The target is bacterial 2-C-methyl-D-erythritol 2,4-cyclodiphosphate synthase.

Target sequence: MKIRVGHGYDVHRWGSDKPLILGGVEIEHHQGLVAHSDGDVVLHAVTDAVLGALALGDIGQHFPDTDERYAGADSAELLSHAVSLCQEKEFKTGNIDVTIVAQAPKMAPHIDDMRSSIAQCLKTCIDNVNVKATTTEKLGFVGREEGIACHAVVLMESF

Starting nanobody, numbered sequentially along the chain: QGQLVESGGGLVQPGGSLRLSCADAGDVFRFHTMAWYRQAPGKERELVARIRSTGVAKYADFVKGRFTISRDNAKSTLYLQMNSLKPEDTAMYYCARTYSDSETGRYSLYWGQGTRVTVSA

In silico complex, binder last:
């Protein structure tokens, strides 16, 4: 059995009128994130982690910002595509740990729904998916509410 | 980019049902959130329901469980099942594919031509 680790990191700035979608979950908030897709920084980080584990590049290589087909696209479908590439290489998700770095909104009420959404996209059990959130104590760009960051670490396993 | 074509509208009595369809001729349907909007005479277009590529749906408050949005990604077709129709539901119904400009963050839509629903007392 082969094991591979991947890491994803993504940042999006606040300042759009589209819905806030994080980890596949629509969250009530007064603004959304600026992005070519639906702005789901969590699923983008997860996608980058999955692609990275198999040395398949990053989300931008697979879904370029210059391609109008993906303007406003659902990040869950982008992640599902990345997972299918891993399955073609006979790899599946082992586990994933996700850290959302945001000053607001509160993430706690949405964590379990995010775990369920991510597990569905990764085709794995919810027990393999952890999501946690932290502020930066009002420090830096996250603390000034300029944007949100997310880290994801995934273990991919051969069949 | 593909064209969105609605069908299934018509004249129906209060309490009746209609099923609207929207065919997307483009090849990107499966990647996008799809929506139904409506516009009554003299009013602005308003969201009826939207459905993400995963099937997760959200409804306007006035729907109150009467309408069901669904999608078939293999057929690139969006549906709206409308039950318990009221005269207030009389409007032109539009299919839309959601879109955002990544540089400005502005919400944009690609619209169909619309299909008329008339609920006559």
């Amino acid at each position: 059995m082969k094991i591979r680790v991947g890491h994803g990191y993504d940042v999006h700035r606040w300042g759009s009128d589209k819905p806030l979608i994080l980890g596949g979950v629509e969250i009530e908030h007064h603004q959304g994130l600026v992005a070519h897709s639906d702005g789901d920084v969590v699923l983008h980080a997860v996608t980058d982690a999955v692609l990275g584990a198999l040395a398949l590049g990053d989300i931008g290589q697979h879904f370029p910002d210059t391609d109008e087909r993906y303007a406003g696209a659902d990040s869950a479908e982008l992640l599902s595509h990345a997972v299918s590439l891993c399955q073609e290489k006979e790899f599946k998700t082992g586990n994933i740990d996700v850290t959302i770095v945001a000053q607001a909104p509160k993430m706690a009420p949405h964590i379990d729904d995010m775990r369920s959404s991510i597990a569905q996209c990764l085709k794995t059990c919810i027990d393999n998916v952890n999501v946690k959130a932290t502020t930066t104590e009002k420090l830096g760009f996250v603390g000034r509410e300029e944007g949100i960051a997310c880290h994801a670490v995934v273990l991919m396993e051969s069949f | 980019q593909g064209q969105l074509v609605e069908s299934g509208g018509g004249l129906v009595q209060p309490g009746g049902s209609l099923r609207l369809s929207c065919a997307d001729a483009g090849d990107v349907f499966r990647f996008h959130t799809m929506a139904w909007y409506r516009q009554a005479p003299g009013k602005e277009r308003e969201l009826v329901a939207r459905i993400r590529s995963t099937g997760v749906a959200k409804y306007a408050d006035f729907v109150k469980g009467r309408f069901t949005i669904s999608r078939d990604n293999a057929k690139s077709t969006l549906y709206l099942q409308m039950n318990s129709l009221k005269p207030e539901d009389t409007a032109m119904y539009y299919c839309a594919r959601t879109y955002s400009d990544s540089e400005t963050g502005r919400y944009s839509l690609y619209w169909g031509q619309g299909t008329r629903v008339t609920v006559s007392a």

Every structure and binding outcome here is computed rather than measured.

The first mutant carries the binder swaps His32→Gly and Tyr107→Trp, and the calculation disfavors it relative to the start. In CDR1, His32 hydrogen-bonds to the backbone of target Arg69 and rests against target Gly72 and Ala73. In CDR3, Tyr107 lies against target Lys18. The mutant has no reliable pose, and either the lost imidazole or the larger indole could be responsible.

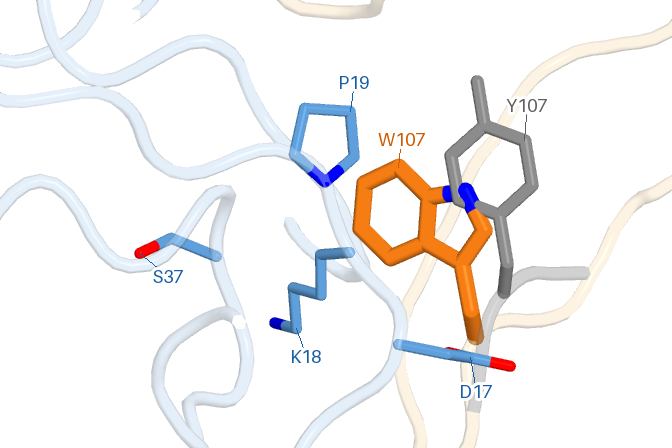
Binder Tyr107→Trp, with the old side chain gray, the new one orange, and target Asp17, Lys18, Pro19 and Ser37 blue. Throughout, dashed lines are the polar contacts of just the one model drawn; some don't hold up in repeat predictions, and the text doesn't count them.

Phe31→Leu, in CDR1, is favored over the start. Like phenylalanine, leucine packs against target Tyr70 and Glu77 and makes a backbone-to-backbone hydrogen bond with target Asp74. It also reaches target Arg69, while binder Ser53 gains packing against target Glu77. A smaller, branched side chain may settle here more easily. This mutant becomes the running best.

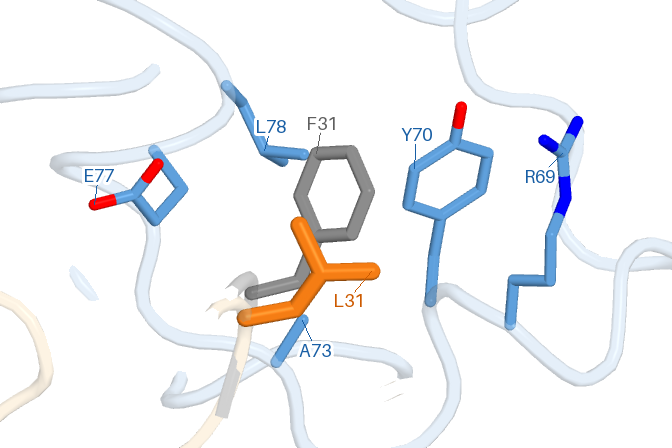
Binder Phe31→Leu with target Arg69, Tyr70, Ala73, Glu77 and Leu78.

Arg30→Lys with Ser100→Val is strongly favored by the calculation. In CDR1, Arg30's salt bridge to target Glu77 gives way to a glancing contact. In CDR3, Ser100's hydrogen bond to the backbone of target Ala35 is replaced by valine packing against target Ala71, a natural pairing of small nonpolar groups.

The pose also shifts. Binder Gly105 gains a backbone hydrogen bond to target His36, and binder Tyr107 leaves target Pro19 and meets target His36 and Ser37. This reseating may explain the gain, though neither swap can be credited alone. Both join Leu31 in the running best.

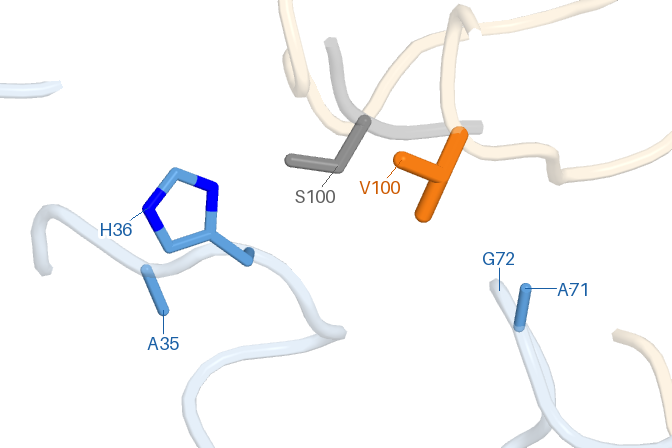
Binder Ser100→Val with target Ala35, His36, Ala71 and Gly72.

The next mutant, Thr33→Val with Ser53→Asp, is strongly disfavored. Binder Thr33 in CDR1 and Ser53 in CDR2 each hydrogen-bond to target Asp74 through backbone and side chain, and Ser53 also bonds to target Glu77. No dependable pose emerges, plausibly because valine removes a hydroxyl while aspartate brings negative charge to an acidic patch.

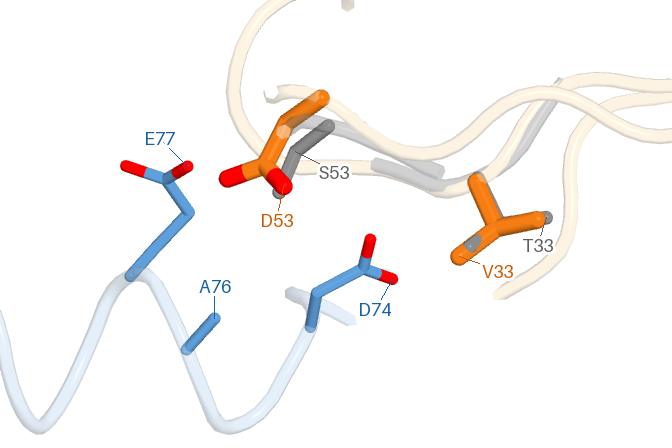
Binder Ser53→Asp and Thr33→Val, laid onto the earlier pose, with target Asp74, Ala76 and Glu77.

Ser108→Trp, in CDR3, is disfavored by a wide margin. Serine only grazes target Lys18, and tryptophan finds no consistent partner. Some contacts appear elsewhere, including a salt bridge from binder Lys58 to target Glu26. However, binder His32 loses its hydrogen bond to the backbone of target Gly72, and binder Gly105 and Tyr107 lose their contacts with target His36. The cost therefore seems indirect.

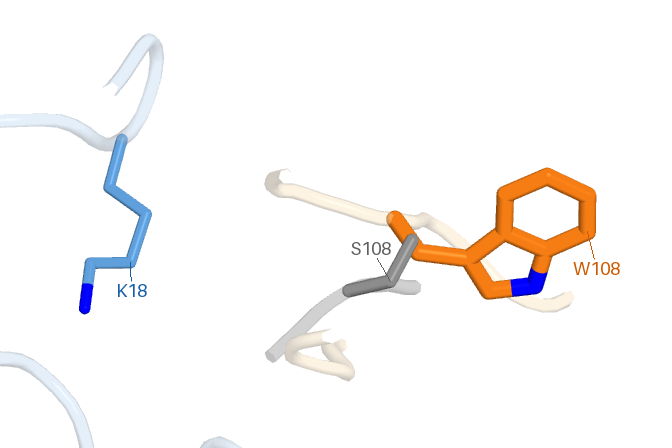
Binder Ser108→Trp with target Lys18.

Leu31→Phe restores the starting residue, and the calculation strongly disfavors it. Leucine sits against target Tyr70 and Glu77, whereas this mutant cannot be placed with confidence. Phenylalanine makes those same contacts in the start, so the shifted pose may be less tolerant of the ring. Both direct comparisons prefer leucine, which stays.

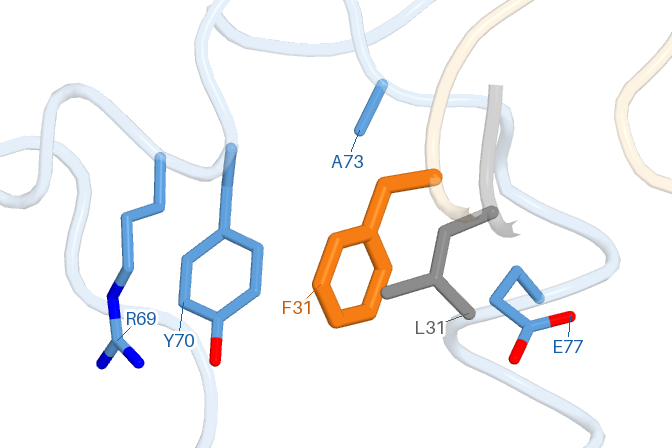
Binder Leu31→Phe with target Arg69, Tyr70, Ala73 and Glu77.

A mutant combining Leu31→Phe, Ser53→Thr and Tyr107→Leu is heavily disfavored, and its pose is uncertain. In the running best, Tyr107 spreads across target His36, Ser37, Asp38 and Gly72, a surface leucine may cover poorly. Threonine keeps Ser53's hydroxyl but adds a methyl near target Asp74 and Glu77. Since Leu31→Phe is very costly alone, the other swaps cannot be judged separately.

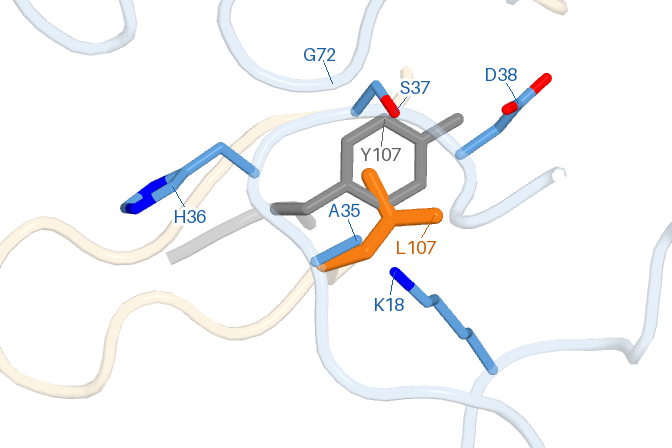
Binder Tyr107→Leu with target Lys18, Ala35, His36, Ser37, Asp38 and Gly72.

His32→Asn, Ser53→Lys and Tyr107→Asn together are strongly disfavored, leaving no trustworthy pose. The asparagines replace rings that both lie against target Gly72. Lysine complements the charge of target Asp74 and Glu77, but may be too long to reproduce serine's close hydrogen bonds.

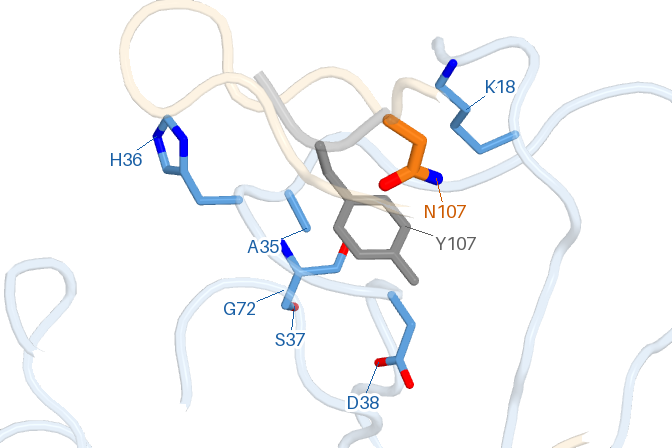
Binder Tyr107→Asn, laid onto the earlier pose, with target Lys18, Ala35, His36, Ser37, Asp38 and Gly72.

With Val100→Gln and Tyr107→Leu, the calculation much prefers the running best. Glutamine puts a longer, polar group where valine meets target Ala71, and leucine removes the flat ring lying along target His36 to Asp38. Poorer CDR3 packing is a reasonable inference, but the mutant has no firm placement to inspect.

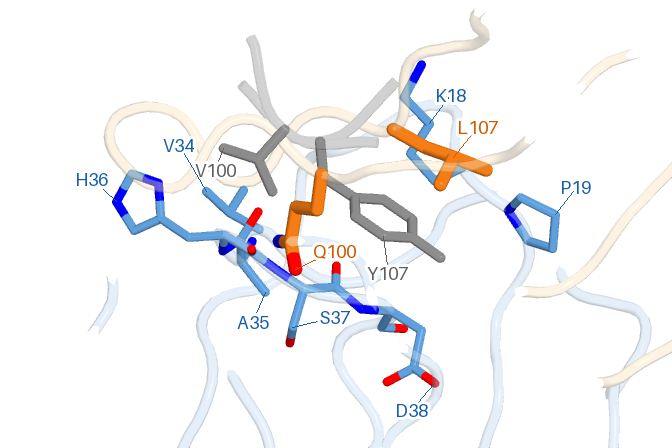
Binder Tyr107→Leu and Val100→Gln, laid onto the earlier pose, with target Lys18, Pro19 and Val34 through Asp38.

The single CDR3 swap Leu109→Tyr is strongly disfavored. Neither side chain holds a lasting contact with the target, so local contacts do not explain the result. Elsewhere, binder Val100 moves from target Ala71 to His36, while binder Gly105 and Tyr107 lose their contacts with that histidine. As with Ser108→Trp, a salt bridge from binder Lys58 to target Glu26 forms without rescuing the mutant.

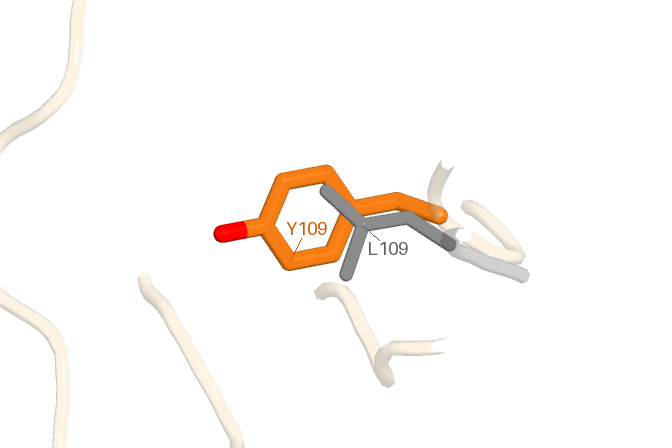
Binder Leu109→Tyr, with no target residue near enough to draw.

Arg52→Ser paired with Tyr107→Phe is heavily disfavored by the calculation. Arg52, in CDR2, packs against target Ile21 and forms salt bridges with target Asp38 and Asp74. Serine has neither that reach nor that charge, whereas phenylalanine gives up only tyrosine's hydroxyl. Losing arginine is the likelier cause, but the pose is unresolved and neither swap is tested alone.

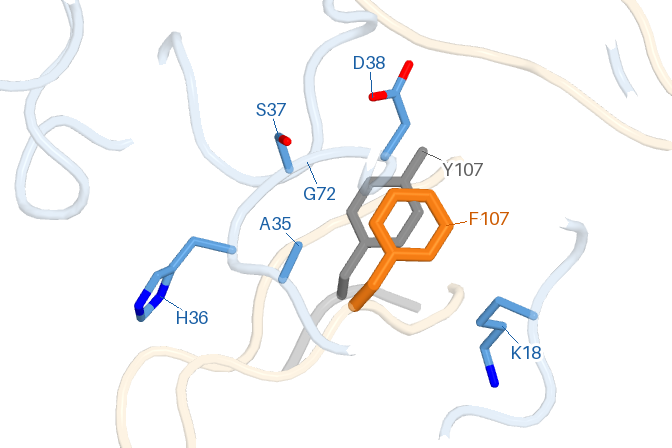
Binder Tyr107→Phe with target Lys18, Ala35, His36, Ser37, Asp38 and Gly72.

His32→Leu on its own is strongly disfavored, and yields no convincing pose. Histidine rests on target Gly72 and Ala73 while hydrogen-bonding to the Gly72 backbone. Leucine's side chain cannot make that bond, which suggests that this stretch of exposed backbone suits a flat, polar partner.

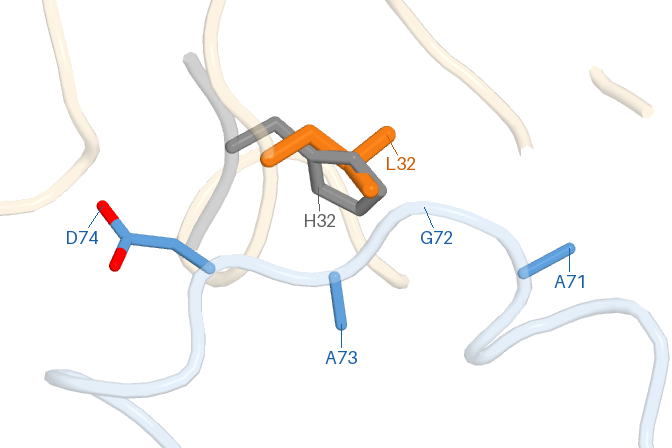
Binder His32→Leu with target Ala71, Gly72, Ala73 and Asp74.

The mutant with Thr33→Leu, Val100→Ile and Gly105→Arg is disfavored by a large margin. Leucine removes the hydroxyl that bonds to target Asp74, isoleucine adds bulk beside target Ala71, and arginine replaces the flexible glycine whose backbone bonds to target His36. Any of these might account for the lack of a settled pose.

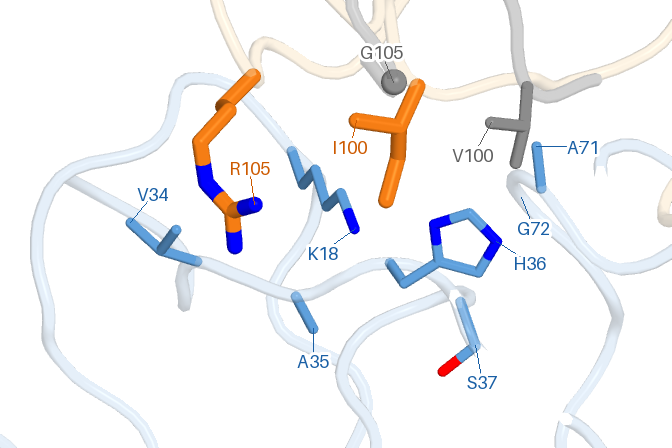
Binder Val100→Ile and Gly105→Arg with target Lys18, Val34 through Ser37, Ala71 and Gly72.

His32→Gln, Thr33→Tyr and Thr54→Glu make up another mutant, which the calculation strongly disfavors and cannot place reliably. It gives up the imidazole against target Gly72 and puts a large ring where threonine bonds to target Asp74. Thr54, in CDR2, only brushes target Ala76 and Glu77, but a glutamate there could be repelled by the latter.

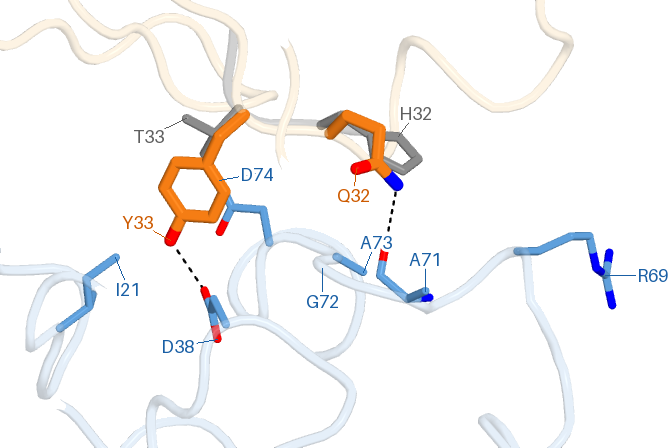
Binder His32→Gln and Thr33→Tyr with target Ile21, Asp38, Arg69 and Ala71 through Asp74.

Tyr99→Gln, Ser108→Glu and Leu109→Tyr, all in CDR3, are together favored over the running best and are kept. Before and after, binder position 99 just skims target Gly72, position 108 skims target Lys18, and position 109 has no stable partner, so the contacts do not explain the gain. Glutamate might be attracted to Lys18, but no mutant isolates it. Notice that Leu109→Tyr is very costly alone yet acceptable in this company.

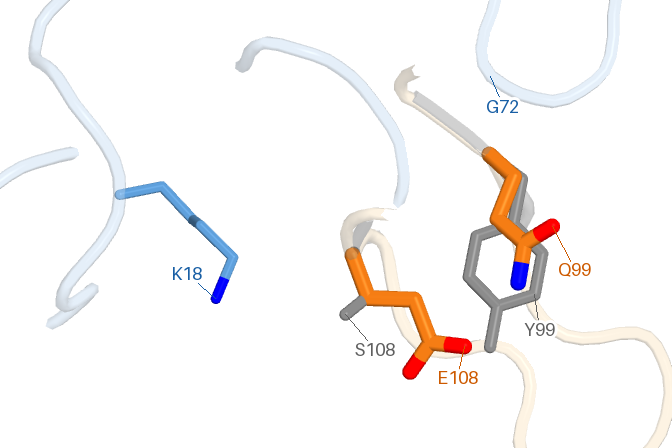
Binder Tyr99→Gln and Ser108→Glu with target Lys18 and Gly72.

This mutant is the overall best, strongly favored over the start and with a confidently predicted interface. It carries Arg30→Lys, Phe31→Leu, Tyr99→Gln, Ser100→Val, Ser108→Glu and Leu109→Tyr.

Final sequence: QGQLVESGGGLVQPGGSLRLSCADAGDVFKLHTMAWYRQAPGKERELVARIRSTGVAKYADFVKGRFTISRDNAKSTLYLQMNSLKPEDTAMYYCARTQVDSETGRYEYYWGQGTRVTVSA

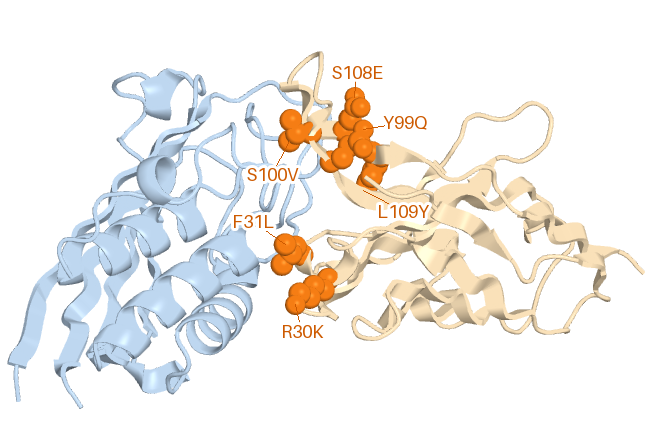
The final complex, with the target pale blue, the binder pale orange and side chains that differ from the start as orange spheres.

Against this target, the predictions favor a binder organized around target Asp74. Small hydroxyl side chains at binder Thr33 and Ser53 hydrogen-bond to it, and the long, positive binder Arg52 bridges it and target Asp38. Binder Arg50 and Lys58 supply positive partners for target Glu26 and Glu28, although neither is varied here.

Around this polar center, the predictions favor close packing: binder Leu31 against target Tyr70 and Glu77, the polar ring of binder His32 at target Gly72, and a compact binder Val100 on target Ala71. Binder Gly105 offers its backbone to target His36, and the aromatic binder Tyr107 covers target His36 to Asp38.

The clearest binder swaps to avoid are phenylalanine at 31, leucine at 32, tryptophan at 108 and tyrosine at 109 by itself. Combined mutants also argue, less directly, against replacing the partners of target Asp74 or adding negative charge beside it. Even CDR3 positions with little target contact can change predicted binding substantially, so they are best judged in combination.